# Design review: a nanobody against Ruminococcus 8-oxo-dGTP diphosphatase

The target is 8-oxo-dGTP diphosphatase from Ruminococcus: MMLSKNHKMVSGRLIKTDKSFADLKLSQKEKISDWLFEEYYSLFKSNGYKYSKDFDDEILSNVYAKIELAEIWLPYGELVKYYYSEKRHYEKRANKLSEL

The starting nanobody, numbered sequentially along its chain, is: EVQLVESGGGVVQPGGSLRLSCAASGFTLSSYATYWYRQAAGIERELIASINRAGEAYYVKSVKGRFTISRDNSENTMYLQMNSLRAEDTGLYYCAKARPKPYRDPSGYGSHVDYWGQGTLVTVSS

The predicted pose of the binder on its target:
Amino acid sequence: MMLSKNHKMVSGRLIKTDKSFADLKLSQKEKISDWLFEEYYSLFKSNGYKYSKDFDDEILSNVYAKIELAEIWLPYGELVKYYYSEKRHYEKRANKLSEL
Amino acid sequence: EVQLVESGGGVVQPGGSLRLSCAASGFTLSSYATYWYRQAAGIERELIASINRAGEAYYVKSVKGRFTISRDNSENTMYLQMNSLRAEDTGLYYCAKARPKPYRDPSGYGSHVDYWGQGTLVTVSS
């Protein structure tokens, strides 16, 4: 297969190398953000309402599987960047939801 | 050494069933998300089922209700039960293991998959 300048084979898929989270449809961005927070909060709640760094790999793996199964094209690294840019927001939101 | 070895592929008539196995060595299967992908001739691999560390299963729309992913932690083996098989299910089936930590690739195109199996062929034809 001849690959174009803007594409490469990754995990058996021909992908656009310059696709970003910002390029997604608004509905897709919202869905992914909801999945990230849902996973964050689920683990947070099950851990006595406390975050652990060990959650990140599980959150990202679970959400990326959902992205792929929904047939949304997004490179994994773009999900990782988005998650870490939003993690402080998820923490604030989780703490507010868990108010004693 | 990490290995994933698929087995159980074969030739089956439409409406038939097959059970695929993915035997893992070199890591504990339940410590990572793991996946089944399939690849038809001339088409890119597609994720069809996943099972996370908690044992929660997810499926692509075209197989939901027909395929079941599971694992046996005592045998360190993942399974894919495939029922009501159709011609379009024909392809090479791979199991895959998630990367142990989030990978921050500056290009944004890194893979979430650490290791792939060699694949097992499923042919659905009359």

All structures and binding effects here are model predictions, and experiments might show otherwise.

## Round 1: Ala33 to Leu

The binder's Ala33, in CDR1, only grazes target Ser61. Introduced here, Leu is a predicted setback for binding. The variant cannot be placed reliably on the target, so a lack of room for the larger side chain is only a guess. The starting design remains the incumbent.

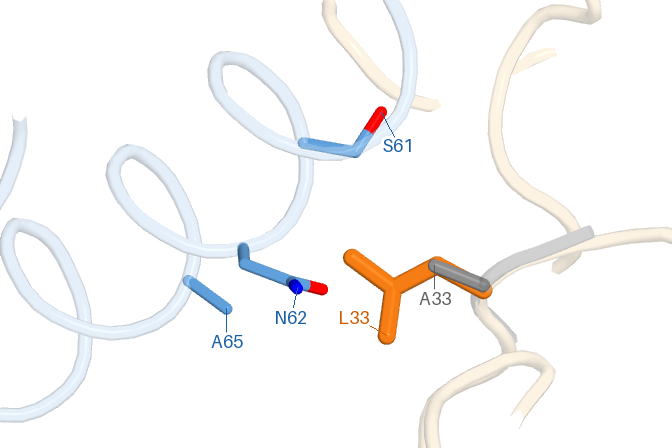
Ala33 to Leu, with the old side chain gray, the new one orange, and target Ser61, Asn62 and Ala65 blue. In every panel, a dashed line is a polar contact in that particular model; a bond that most other predictions lack is treated as absent in the text.

## Round 2: Asn52 to Tyr and Ser111 to Ile

Asn52 in CDR2 rests against target Asn62 and hydrogen-bonds to it, while Ser111 in CDR3 brushes target Tyr76. Where both edits are made, predicted affinity slips. No dependable pose emerges, and neither enlargement can be blamed separately.

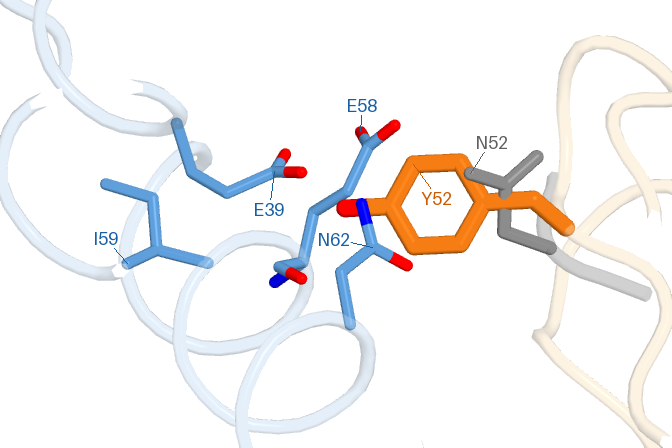
Asn52 to Tyr, laid onto the earlier pose beside target Glu39, Glu58, Ile59 and Asn62.

## Round 3: Tyr58 to Asn and Ser107 to Thr

Tyr58 in CDR2 lies against target Lys66, and Ser107 in CDR3 has no lasting contact. Following these edits, the binder is predicted to bind far more tightly.

Asn58 only skims target Lys66 and Leu69, and Thr107 still has no steady partner. Elsewhere, binder Val60 gains contact with target Glu71, while binder Asn52 and Arg104 lose their hold on target Asn62 and Tyr84, respectively. Removing the ring may let the binder settle differently, though this round cannot separate the edits. Both enter the new incumbent.

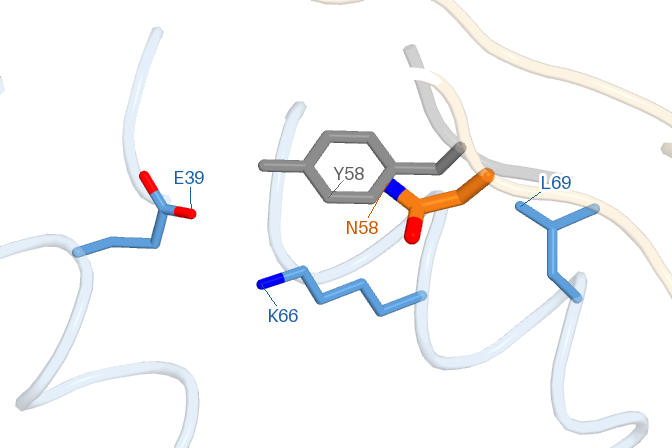
Tyr58 to Asn, with target Glu39, Lys66 and Leu69.

## Round 4: Asn58 to Ile

Binder Asn58 sits lightly against target Lys66 and Leu69. Ile in its place is a large setback for modelled binding. It packs against target Ala65, Lys66 and Leu69, while binder Glu44 loses contact with target Val10. More local packing does not help, which suggests that this position suits a compact polar residue.

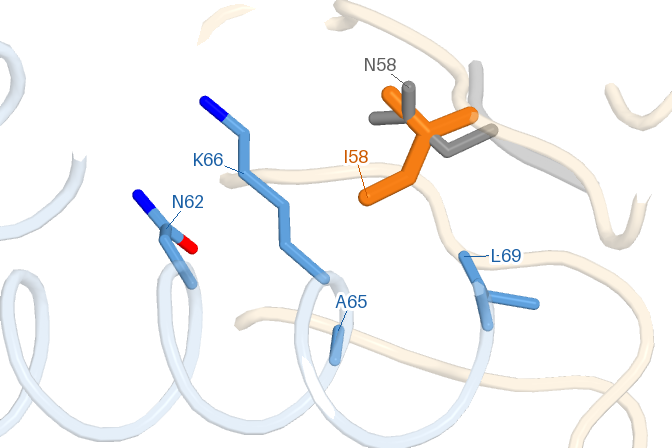
Asn58 to Ile, with target Asn62, Ala65, Lys66 and Leu69.

## Round 5: Asn52 to Asp

Binder Asn52 now makes only glancing contact with target Asn62. Where it becomes Asp, computed affinity is roughly preserved. The pose shifts, the new carboxylate lies near the like-charged target Glu39, and binder Glu44 leaves target Val10. The contacts do not explain why this costs so little. The incumbent keeps Asn.

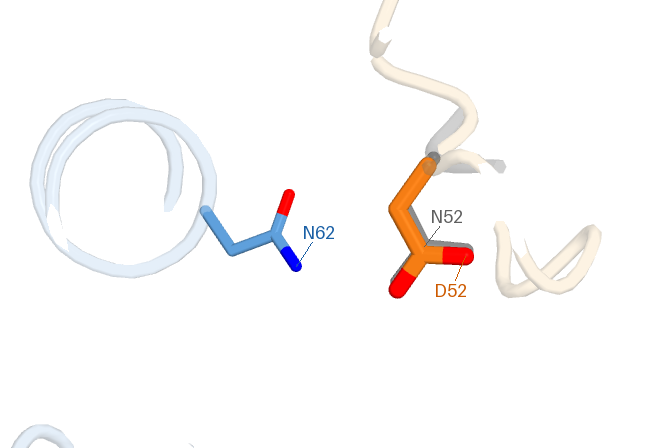
Asn52 to Asp, with target Asn62.

## Round 6: His112 to Leu

His112 in CDR3 leans on target Tyr64 and Tyr76 and hydrogen-bonds to target Glu68. Following the edit to Leu, the binder is expected to bind more tightly.

Leu112 settles onto Ser61, Tyr64 and Ala65, along one face of a target helix. Binder Glu56 gains a salt bridge to target Lys66, binder Asn58 packs against that same lysine, and binder Pro102 reaches target Ser61. The hydrogen bonds from binder His112 and Tyr37 to target Glu68 are lost, so a good nonpolar fit and its accompanying contacts appear to outweigh them. Leu112 joins the incumbent.

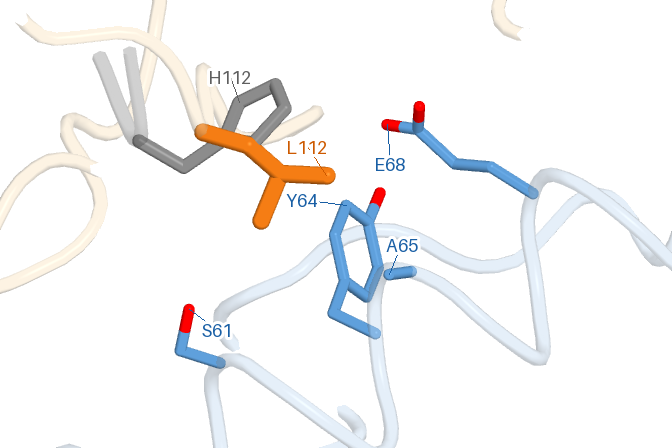
His112 to Leu, with the old binder laid onto the new pose beside target Ser61, Tyr64, Ala65 and Glu68.

## Round 7: Tyr109 to His and Gly110 to Val

In CDR3, Tyr109 nestles among target Ile15, Thr17, Trp73, Leu74 and Pro75 and hydrogen-bonds to the backbone of target Lys16. Binder Gly110 grazes target Tyr64, Glu68 and Tyr76. Introduced together, the edits are about neutral for predicted binding.

His109 just reaches target Lys8, and binder Asp105, Thr107 and Gly108 lose contacts, but Val110 packs against target Tyr64 and Tyr76. That hydrophobic gain may offset the losses. Neither edit is kept.

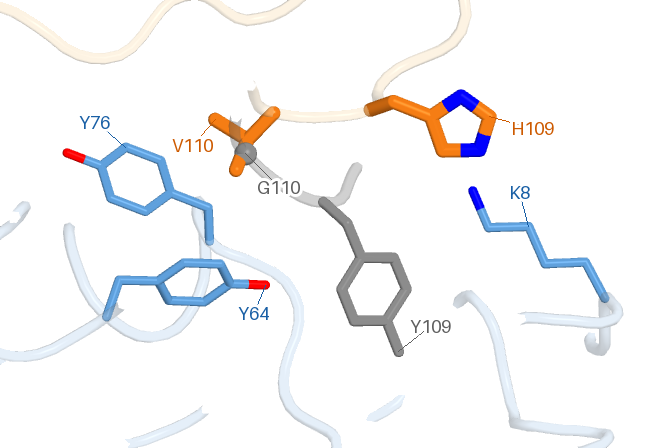
Tyr109 to His and Gly110 to Val, with the old binder laid onto the new pose beside target Lys8, Tyr64 and Tyr76.

## Round 8: Asn58 to Trp and Pro102 to Asn

Binder Asn58 contacts target Lys66, and Pro102 in CDR3 sits against target Ser61 and Tyr76. Where both are replaced, predicted affinity falls sharply. There is no trustworthy pose to interpret, but bulk at position 58, a looser CDR3, or both could be responsible.

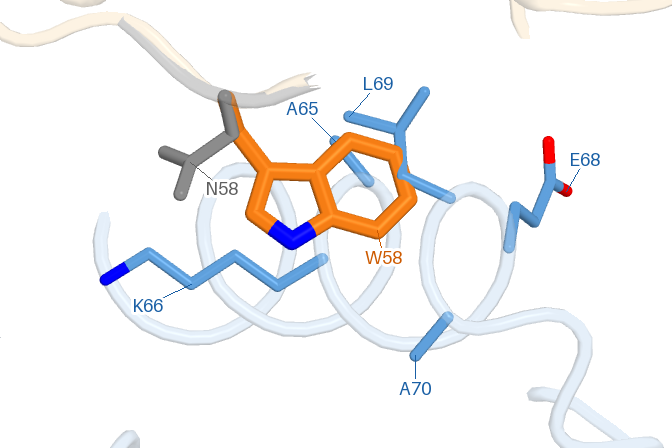
Asn58 to Trp, laid onto the earlier pose beside target Ala65, Lys66, Glu68, Leu69 and Ala70.

## Round 9: Gly108 to Val and Leu112 to Arg

Gly108 in CDR3 shares a backbone hydrogen bond with target Tyr76, and binder Leu112 covers target Ser61, Tyr64 and Ala65. Following these edits, the binder is predicted to bind far less tightly.

Val108 makes no stable contact. Arg112 keeps target Tyr64 and Ala65 and forms a salt bridge with target Glu68, while binder Leu47 and Pro102 lose target Ala65 and Ser61, respectively. Valine may disfavor a backbone shape open to glycine, though arginine could share the blame.

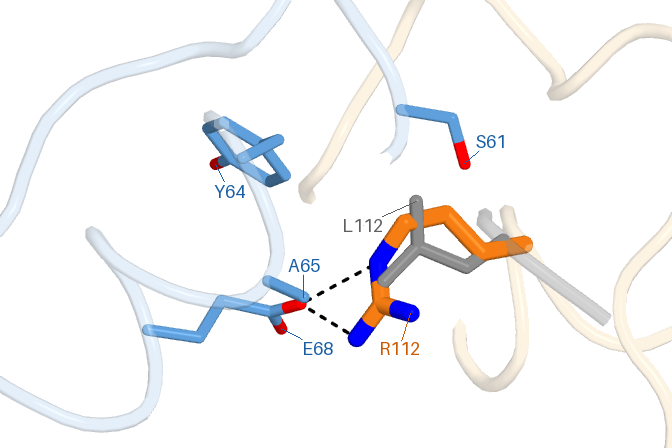
Leu112 to Arg, with target Ser61, Tyr64, Ala65 and Glu68.

## Round 10: Asp105 to Thr and Leu112 to Phe

Asp105 in CDR3 forms a salt bridge with target Lys8, and binder Leu112 rests on target Ser61, Tyr64 and Ala65. Introduced into the incumbent, this pair is a setback for computed binding.

The bridge disappears, and binder Thr107 comes off target Thr17. Phe112 contacts target Tyr64, Glu68 and Tyr76, much as histidine does. Either the lost charge pair or a ring that misses leucine's seat could account for the decline.

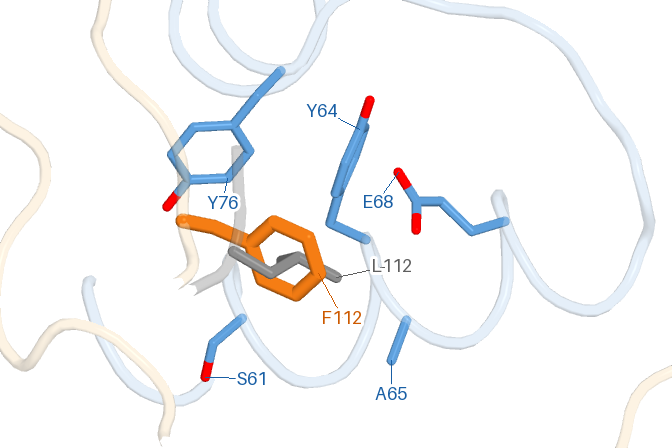
Leu112 to Phe, with the old binder laid onto the new pose beside target Ser61, Tyr64, Ala65, Glu68 and Tyr76.

## Round 11: Asn58 to Arg

Binder Asn58 lies alongside target Lys66. Where Arg replaces it, modelled affinity drops steeply. Arg58 still touches the lysine but brings a positive charge close to it. The salt bridges from binder Glu56 to target Lys66 and from binder Asp105 to target Lys8 break, although binder Glu44 picks up Lys8. Repulsion probably compounds this position's apparent dislike of bulk.

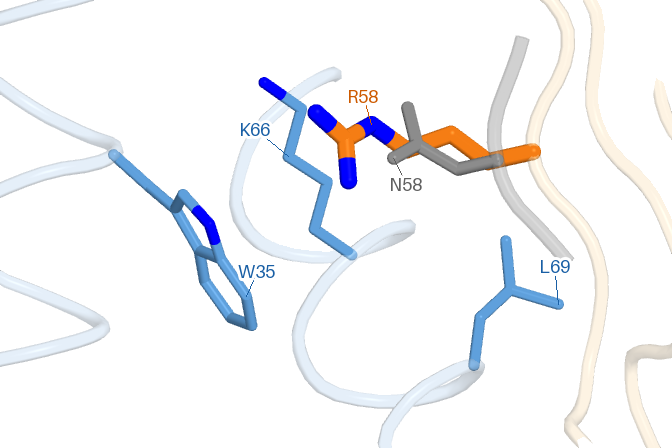
Asn58 to Arg, with target Trp35, Lys66 and Leu69.

## Round 12: Tyr35 to Val

Tyr35 in CDR1 only brushes target Ser61 and Ala65. Following the edit to Val, the binder is expected to bind far less tightly. Val35 has no steady partner, while binder Leu47 gains contact with target Glu68 and the backbone of binder Arg99 hydrogen-bonds to target Ser61. These contacts do not explain the loss. The ring may support neighboring binder residues.

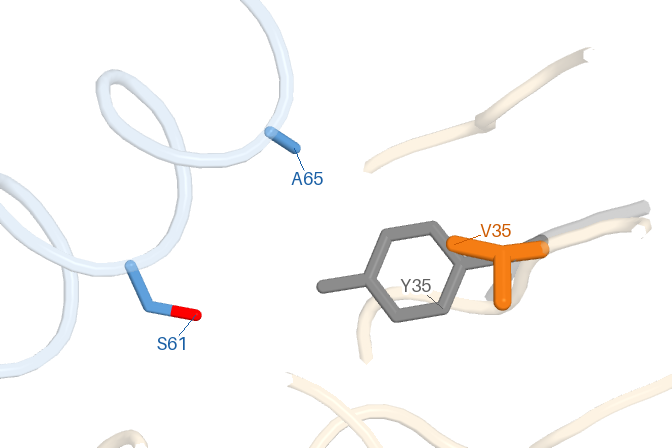
Tyr35 to Val, with target Ser61 and Ala65.

## Round 13: Arg53 to Gly and Tyr59 to Phe

In CDR2, Arg53 lies against target Glu58 in a salt bridge, and Tyr59 grazes target Leu69. Together, the edits are a predicted setback for binding. Gly53 loses the contact, whereas Phe59 keeps the same light touch. The missing bridge is the likelier cause, though it is not tested alone.

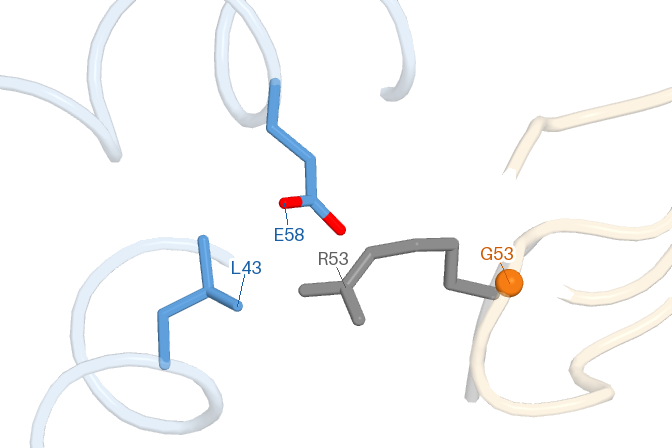
Arg53 to Gly, with target Leu43 and Glu58.

## Round 14: Pro102 to Ser

Binder Pro102 packs against target Ser61 and Tyr76. Where it becomes Ser, predicted affinity slips. Ser102 merely skims target Asp57, and binder Lys101, Asp105 and Thr107 lose their contacts with target Asp57, Lys8 and Thr17, respectively. These scattered losses suggest that proline shapes the loop as well as supplying packing.

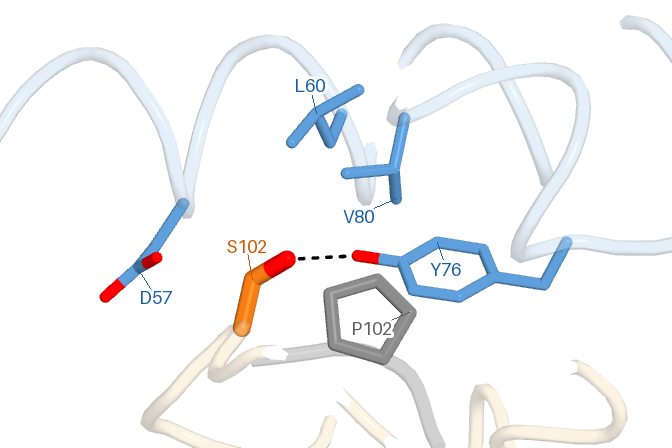
Pro102 to Ser, with the old binder laid onto the new pose beside target Asp57, Leu60, Tyr76 and Val80.

## Round 15: Pro102 to Ile and Leu112 to Arg

Binder Pro102 meets target Ser61 and Tyr76, and binder Leu112 meets target Ser61, Tyr64 and Ala65. Following both edits, the binder is predicted to bind less tightly.

Ile102 keeps proline's partners. Arg112 retains target Tyr64 and bridges to target Glu68 but gives up leucine's other contacts, and binder Asp105 loses target Lys8. Poorer helix packing or a less constrained loop may be responsible.

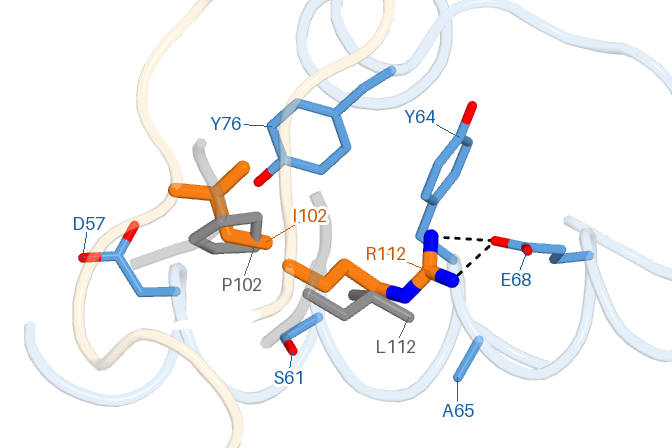
Leu112 to Arg and Pro102 to Ile, with target Asp57, Ser61, Tyr64, Ala65, Glu68 and Tyr76.

## Round 16: Thr107 to Ser

In the incumbent, Thr107 hydrogen-bonds to target Lys8 and touches both it and target Thr17. Restoring Ser is about neutral for predicted binding. Ser107 only grazes target Thr17, and binder Tyr109 loses that residue, so these contacts seem dispensable. This points to Asn58 as the main source of the gain in round 3, although the background now includes Leu112. Thr107 stays.

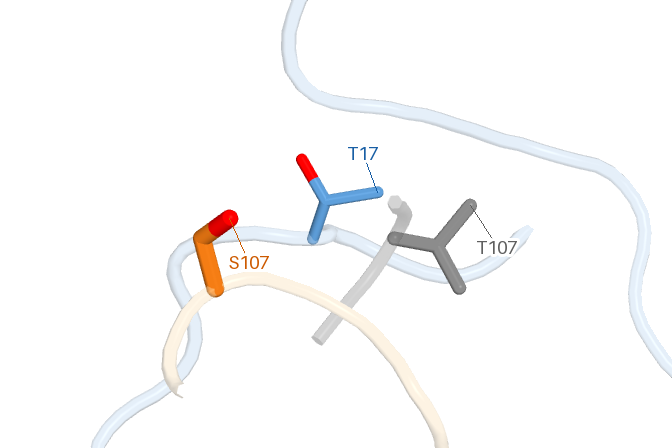
Thr107 to Ser, with the old binder laid onto the new pose beside target Thr17.

## Tyr58 to Asn, Ser107 to Thr and His112 to Leu combined

The best design carries these three edits, has a confidently modelled interface, and is predicted to bind far better than the start: EVQLVESGGGVVQPGGSLRLSCAASGFTLSSYATYWYRQAAGIERELIASINRAGEANYVKSVKGRFTISRDNSENTMYLQMNSLRAEDTGLYYCAKARPKPYRDPTGYGSLVDYWGQGTLVTVSS

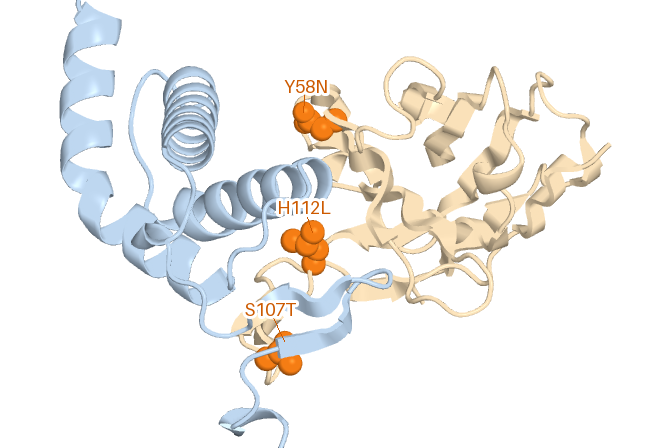
The final complex, with the target pale blue, the binder pale orange, and the side chains of binder Asn58, Thr107 and Leu112 as orange spheres.

The predictions favor an aliphatic side chain at binder position 112, seated on target Ser61, Tyr64 and Ala65. Leu beats His directly, and variants carrying Phe or Arg fare worse, though always with a second edit. Reaching for target Glu68 from here brings no net gain. At binder position 58, beside target Lys66, the predictions favor compact, neutral, polar Asn and argue against bulky, hydrophobic or positive replacements.

They also favor keeping the binder's Tyr35, despite its faint contacts, and Pro102. Paired edits give weaker support for binder Gly108, a positive Arg53 facing target Glu58, and a negative Asp105 facing target Lys8. The binder tolerates Asp52, Ser107, and His109 together with Val110. Edits that crowd position 58, shrink Tyr35 or risk loosening CDR3 are the ones to avoid.